A binding site built mostly from helices poses a problem of mixed chemistry: aromatic and aliphatic side chains, which gain from being buried, lie among polar and charged ones, which need new partners when water is pushed aside. The site here is on the probable GTP-binding protein EngB from Alphaproteobacteria, and the binder is a nanobody. All structures and outcomes below are predicted by a model, and none has been tested by experiment.

The target sequence is: MKTFSFRTSEDSISFKDYSELKKYGLPEICFTGRSNVGKSSLINAITNRKSLASTSNKPGHTRKIFFYNISRKFMLVDLPGYGYAQVSKRKIEEISQLVFLYLTKRTYLKKVYILIDSRHGFKESDINFLEFIKSNNITYQIVFTKTDKVSHKEREKLIQGIQFHKLIKNNNPFFTSSKTKLGIKDIKKQIINILSENG

The starting nanobody is: QVQLVESGGGLVQPGGRLRLSCAASGFTFYIYKMQWYRQSPGTERELVAAISTNGRNIDYGDSVKGRFTISRDNAKTTVYLEMNSLKPEDTATYYCSATTFSGRYWGRGTQVTVSS

Structure prediction before any mutation:
Amino acid sequence: MKTFSFRTSEDSISFKDYSELKKYGLPEICFTGRSNVGKSSLINAITNRKSLASTSNKPGHTRKIFFYNISRKFMLVDLPGYGYAQVSKRKIEEISQLVFLYLTKRTYLKKVYILIDSRHGFKESDINFLEFIKSNNITYQIVFTKTDKVSHKEREKLIQGIQFHKLIKNNNPFFTSSKTKLGIKDIKKQIINILSENG
Amino acid sequence: QVQLVESGGGLVQPGGRLRLSCAASGFTFYIYKMQWYRQSPGTERELVAAISTNGRNIDYGDSVKGRFTISRDNAKTTVYLEMNSLKPEDTATYYCSATTFSGRYWGRGTQVTVSS
């Protein structure tokens, strides 16, 4: 397998407004999901970063889009989550506008990884987001996080839930754990394949 | 402050026409999918029509297909429901709804009564 390093020590670049986004000239691979789905931990596992504090504890972090240059091959994009509880309506609107514009207007975007907490499965906000994604013809991949916290029986129920729902039927999800590294290599392999297809 | 204000309801004879409007303010209209719902006494609220953010994907409830038309004007932040060939069973309170991946807003409704 011909690969490149996903490790990065470079600082992220962040923006609050879509109009401020720069043109990096690289393919973009995006990660999002409900708040607290384990997005930062998954990104850290993919990039071999140890510093979780820089992404999880900062006020206002959830309202920004973060870009990480990965070996000058692609930009890893940490998109604000959705399905917020205990956030003002004004902040929800600002975040929603940023997310909407990025996903619908950004031509560098190649795929969106949509993270679902294995313990909770799909919530209404996830279904609303998937409807939005499909209606805009955005390429996506479902990723179950924290899979180490669920049994095989619970994992089977998650697969069954996908087959039941018309919007996401026939999707082949990734099962991942940042703790055990389950599924991390599969995500990296898919990213490499995406980059090879787009040159 | 978020507002969805329906108008255009009223009393109309069977076979008649009405045009409902829903004026939206206080939120970013163009990122929201818009819907019309209706509810008759003793029933659950049902979907009448839905229109995507860019207007290109439209869904109708089976009972209104071919008779009702949903549209939206993002510049005027307004969604419309043209109702033709009205029947007594279309009598209901009609609600405007706005949804995005982050939540949903409801209007207060407007009454449509179809009676001879």

Numbering runs sequentially along each chain and follows no antibody scheme. Mutations are always in the nanobody, and each candidate is made from and compared with the incumbent, the best design so far. At the start, the nanobody's CDR1 loop lies along the target's Glu93, Ser96, Gln97 and Phe100, with CDR2 also reaching Phe100 and CDR3 bringing its own Phe101 against a largely nonpolar patch.

The first candidate, Y32R in CDR1, gives a large predicted loss. Tyr32 both hydrogen-bonds to the target's Glu93 and rests against it, whereas arginine offers only a salt bridge. Charge pairing near solvent often yields little, and here it apparently cannot replace the ring.

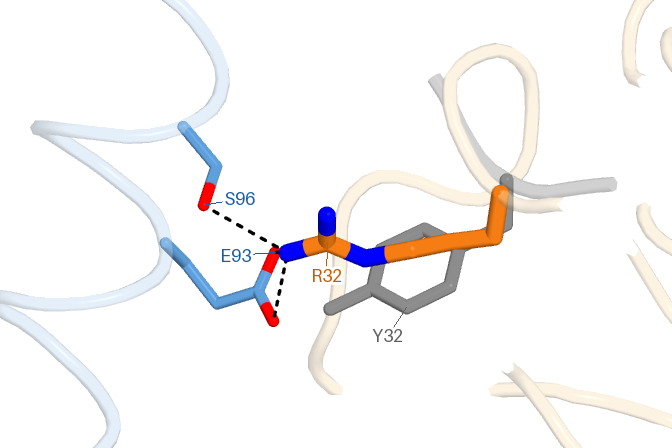
Y32R beside target Glu93 and Ser96, with the old side chain gray, the new one orange and the target's residues blue. Each close-up shows one of several predicted models, with close polar atoms joined by dashes; only those that persist from model to model count as bonds in the text.

With T28Y and K33Y, both in CDR1, computed binding is about level. Tyr28 keeps the backbone hydrogen bond to target Glu93 but trades threonine's side-chain bond for packing against Glu93 and Gln97. Lys33 only grazes target Glu131, while Tyr33 bonds to Ser135. The starting design stays the incumbent.

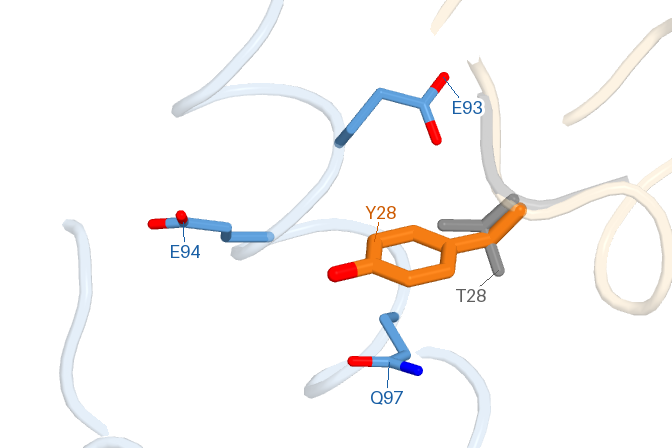
T28Y with target Glu93, Glu94 and Gln97.

Combining F27N, Y30W and I31H in CDR1 with T53M in CDR2 sends computed binding sharply down. The model cannot place this candidate reliably, so its contacts are unknown. In the incumbent, Tyr30, Ile31 and Thr53 all touch the target's Phe100, and disturbing them together may be costly.

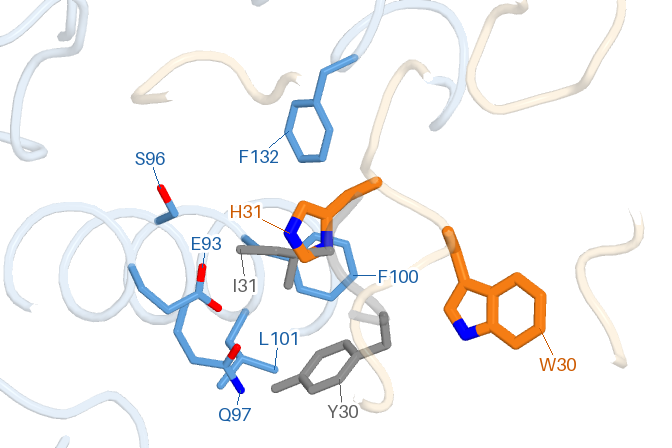
I31H and Y30W near target Ser96, Gln97 and Phe100.

F101W, in CDR3, makes the nanobody more likely to bind, by the model. Phe101 sits against the target's Ser96, Val99, Phe129 and Phe132; tryptophan keeps these neighbors and adds Tyr82, Phe100 and Asn128. The larger indole ring probably fills this aromatic patch more completely. Elsewhere, the binder's Asn57 now meets Ser135, and its Thr100 gains a backbone hydrogen bond to Asn128. This candidate becomes the incumbent.

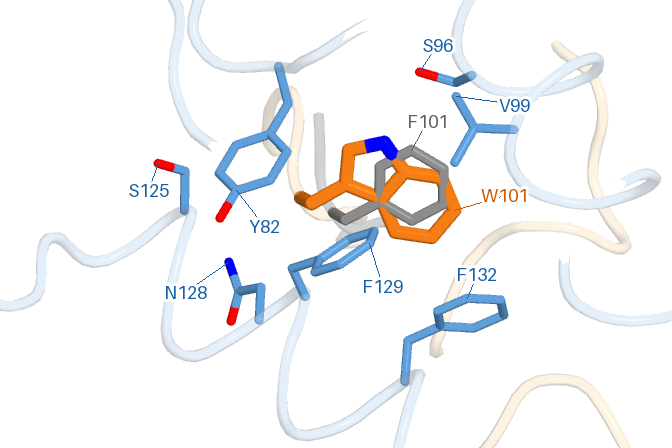
F101W among target Tyr82, Val99, Asn128, Phe129 and Phe132.

The CDR3 pair S102A and R104K brings no clear predicted change. Alanine gives up Ser102's hydrogen bond to target Ser96, and lysine fails to hold Arg104's salt bridge with Glu124. Neither polar link seems essential, but the mutations are not kept.

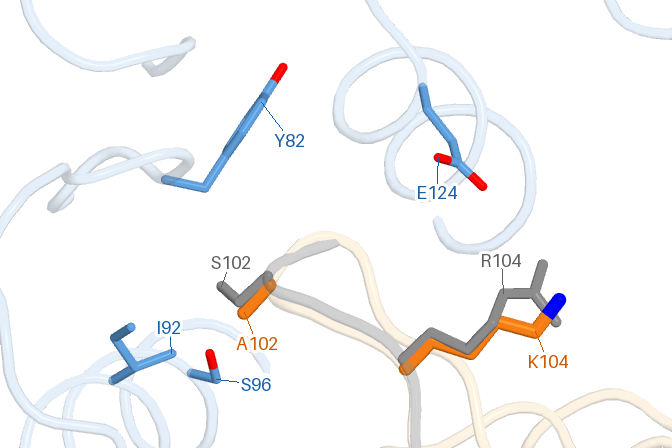
S102A and R104K with target Ile92, Ser96 and Glu124.

A candidate carrying F27K, I31M, W101N and R104K is far less likely to bind, by the model, and has no dependable placement. Putting a small polar amide where Trp101 covered the target's nonpolar patch is the natural suspect, although the accompanying mutations prevent a firm assignment.

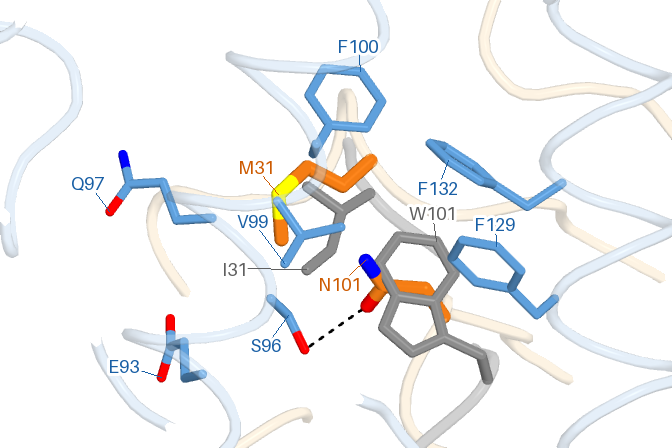
W101N and I31M with target Val99, Phe100, Phe129 and Phe132.

N57V in CDR2 together with T100N in CDR3 yields a predicted gain. Val57 lies against target Ser135 as asparagine did, and the binder's Asn100 preserves the backbone bond to Asn128, while Trp101 loses touch with that residue. These contacts do not explain the improvement. Both mutations pass into the new incumbent.

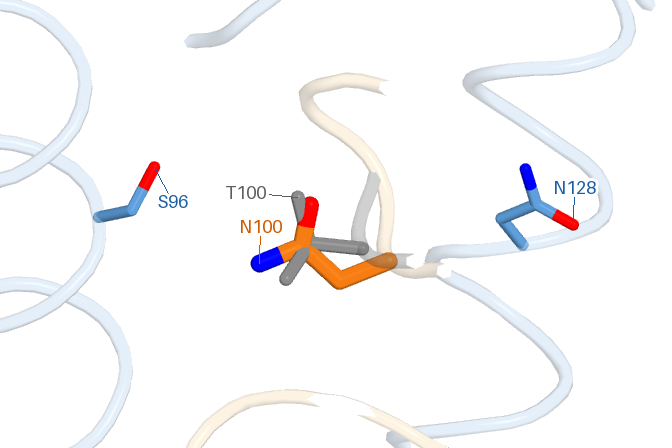
T100N beside target Ser96 and Asn128.

For I31Y with Y32K, the result is a large predicted loss. Tyr31 retains the target's Gln97 and Phe100 but leaves Ser96, and Lys32 replaces the tyrosine's packing and hydrogen bond with a salt bridge to Glu93. The binder's Thr28 and Tyr30 also lose their hydrogen bonds to Glu93 and Gln97, respectively, although Tyr105 gains one to Glu93. The pattern suggests that CDR1 is unseated, by either mutation or both.

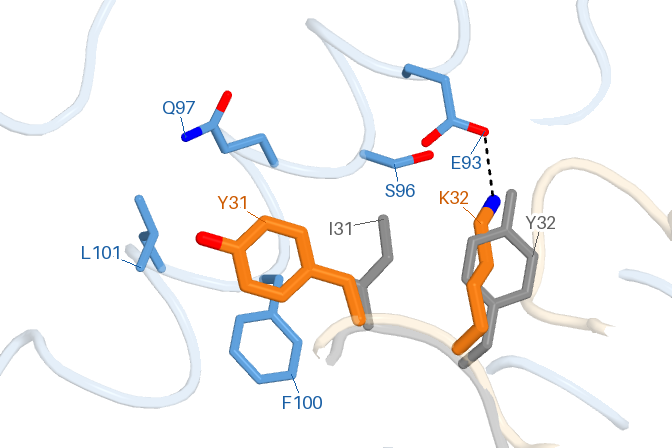
I31Y and Y32K along target Glu93, Ser96, Gln97 and Phe100.

I31T alone leaves computed binding essentially where it was. The smaller threonine still touches target Phe100 but no longer Ser96 or Gln97, and the binder's Tyr105 bonds to Glu93. A compact, branched side chain seems sufficient here. The incumbent keeps Ile31.

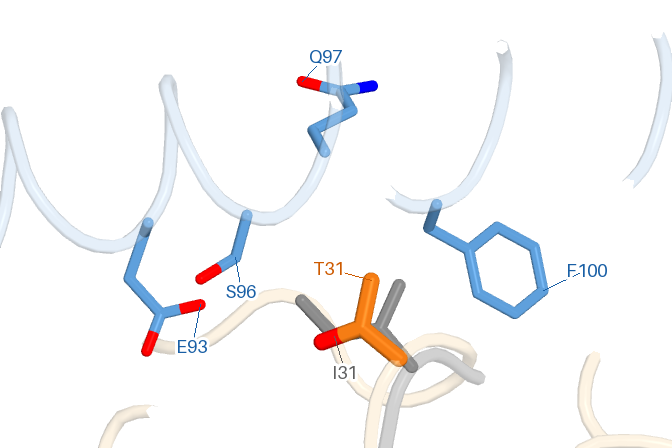
I31T with target Ser96, Gln97 and Phe100.

Computed binding goes down steeply with Y32T, N54G, V57W and Y105F, and the model settles on no trustworthy arrangement. The set removes the ring beside target Glu93 and the CDR2 amide that bonds to Asn136 and the backbone of Ser135, while adding bulk at position 57. Any of these could contribute.

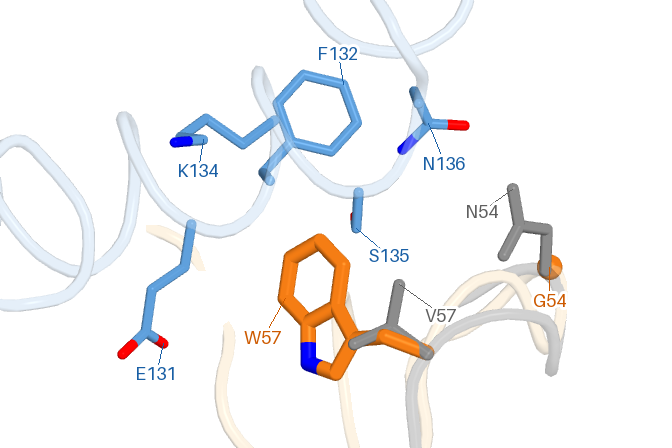
V57W and N54G near target Phe132, Ser135 and Asn136, with the variant laid onto the incumbent's pose.

The pairing of N54L and N100H also produces a large predicted loss. Leucine's side chain cannot hydrogen-bond, so Asn54's links to target Ser135 and Asn136 vanish. His100 gives up the backbone bond to Asn128 and bonds to Ser96, which the binder's Ser102 releases. Leaving the polar end of a target helix without a partner is a plausible cause, but the CDR3 rearrangement may matter too.

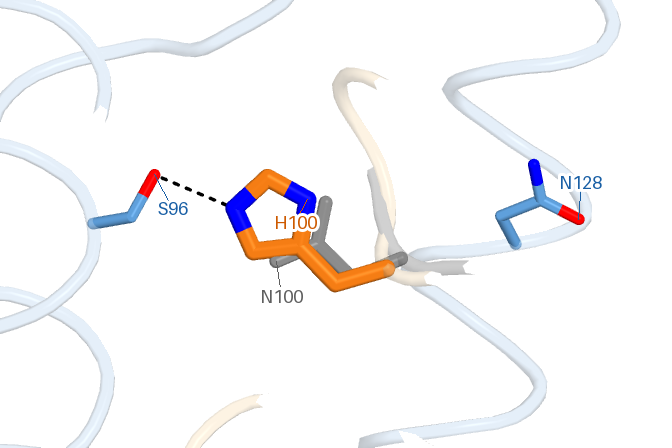
N100H with target Ser96 and Asn128.

K33R makes the nanobody neither more nor less likely to bind, by the model. In this incumbent Lys33 already forms a salt bridge with target Glu131. Arginine keeps it and adds some packing, to no evident benefit, so lysine stays.

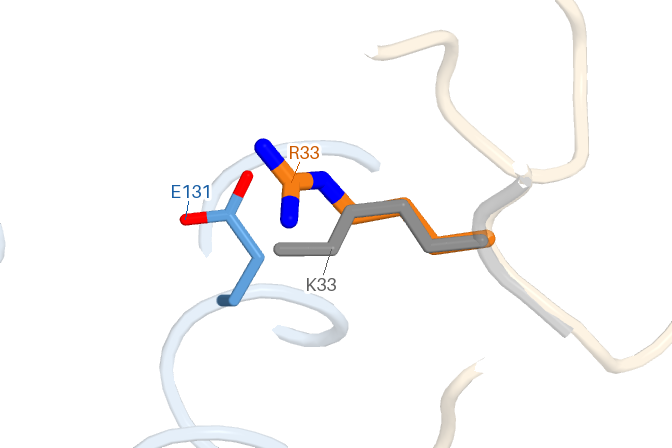
K33R facing target Glu131.

With T28H, K33R, T53N and S102M together, computed binding goes up. His28 retains threonine's bonds to target Glu93, lies against it, and adds a hydrogen bond to Gln97. Arg33 touches Glu131 without a salt bridge. Position 53 moves from Phe100 to Phe132 and bonds to Asn136. Met102 exchanges serine's bond to Ser96 for nonpolar contact with Tyr82, Ile92 and Ile95, while the binder's Asn100 takes over Ser96 and its Arg104 pairs with Glu124. Since K33R was neutral alone, the gain probably comes from the others, in unknown shares. All four enter the new incumbent.

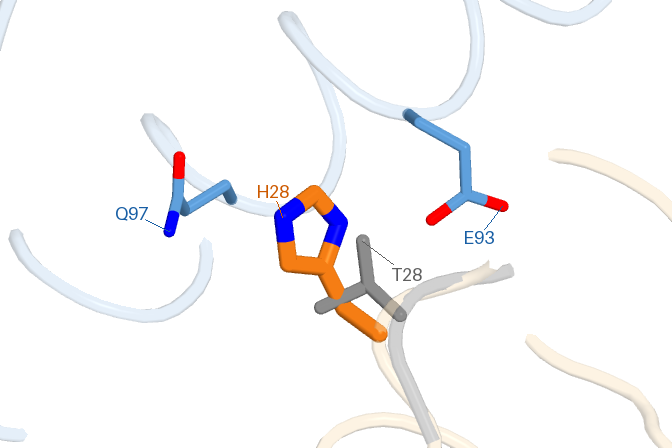
T28H beside target Glu93 and Gln97.

Y32W with R56M amounts to a predicted tie. Trp32 abandons target Glu93 and leans on Ile92, while CDR2 position 56 only brushes the target with either side chain. Set beside the arginine result, this suggests that an aromatic ring at position 32 matters more than its particular bond to Glu93. The incumbent stands.

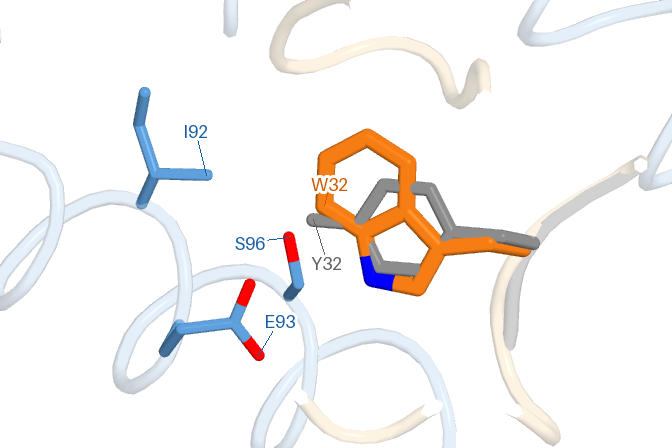
Y32W with target Ile92, Glu93 and Ser96.

The candidate with Y30N, Y32K, R33H and R104I is less likely to bind, by the model. Asn30 loses tyrosine's bond to target Gln97 and most of its contact with Phe100, and Lys32 again swaps a ring for a salt bridge to Glu93. His33 reaches Glu131 and Phe132, but Ile104 drops the link to Glu124. The binder's His28 also loses its bond to Gln97, so a weakened CDR1 face is a reasonable reading.

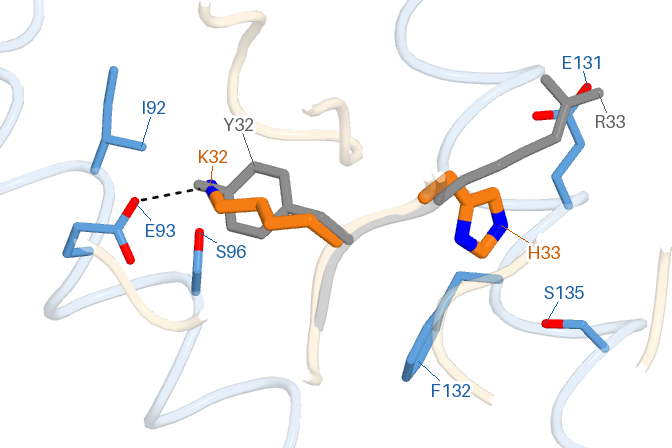
Y32K and R33H with target Glu93, Glu131 and Phe132.

R33N, N53L, V57Y and R104H together incur a large predicted loss. Asn33 bonds to target Glu131 and Tyr57 still meets Ser135, but His104 lets go of Glu124. Leu53 scarcely reaches Phe132 or Asn136, and the neighboring Asn54 loses its bond to Asn136 as well. A loosened CDR2 may be responsible, though no mutation is isolated.

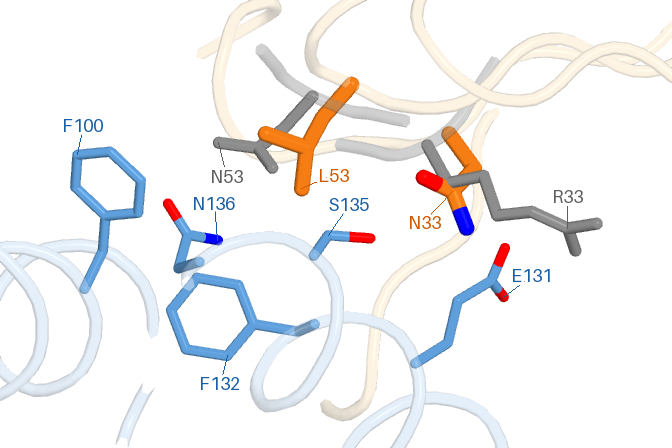
N53L and R33N near target Glu131, Phe132 and Asn136.

Under I31V and V57P, computed binding holds roughly steady. Val31 keeps the target's Ser96 and Phe100 but not Gln97, and Pro57 leaves Ser135. The binder's Asn54 loses its bond to Asn136, while His28 and Arg33 gain bonds to the Glu93 backbone and Asn128. Losing that one CDR2 bond thus appears tolerable. The incumbent is unchanged.

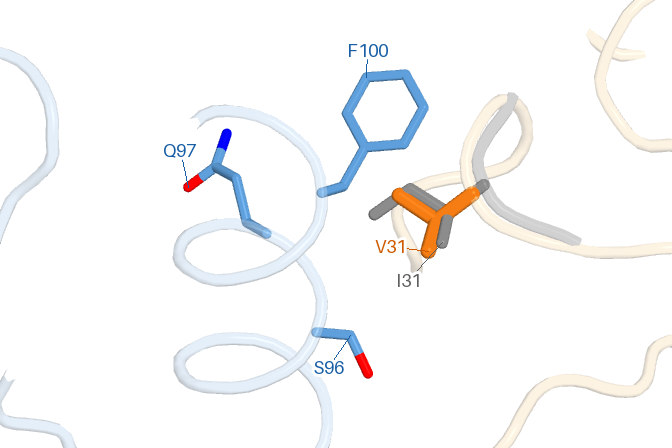
I31V with target Ser96, Gln97 and Phe100.

The best design overall carries T28H, K33R, T53N, N57V, T100N, F101W and S102M. It shows a large predicted gain over the start, and its interface is modelled with confidence.

Its sequence is: QVQLVESGGGLVQPGGRLRLSCAASGFHFYIYRMQWYRQSPGTERELVAAISNNGRVIDYGDSVKGRFTISRDNAKTTVYLEMNSLKPEDTATYYCSATNWMGRYWGRGTQVTVSS

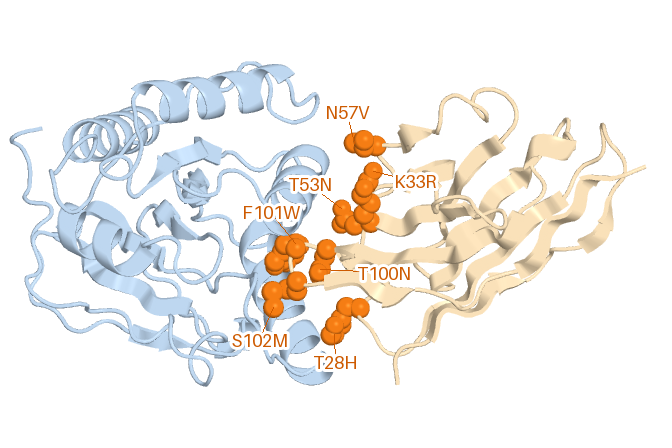
The final complex, with the target pale blue, the nanobody pale orange and side chains that differ from the start as orange spheres.

For this target, the predictions favor a large aromatic side chain at binder position 101, with tryptophan covering the target's Tyr82, Val99, Phe129 and Phe132; this is the only gain traced to a single mutation. Methionine at 102 extends that nonpolar surface to Ile92 and Ile95. In CDR1 they favor an aromatic ring at 32, a compact branched residue at 31 against target Phe100, and hydrogen-bonding rings at 28 and 30 toward Glu93 and Gln97. In CDR2 they favor asparagines at 53 and 54 to meet Asn136 and the Ser135 backbone, and in CDR3 another at 100 toward Ser96. Apart from positions 31, 32 and 101, these preferences rest on combined mutations and are less certain.

The predictions argue against a positive charge at 32 and, more tentatively, against a small polar residue at 101 or leucine at 53 or 54. Salt bridges from binder positions 33 and 104 to the target's Glu131 and Glu124 appear optional.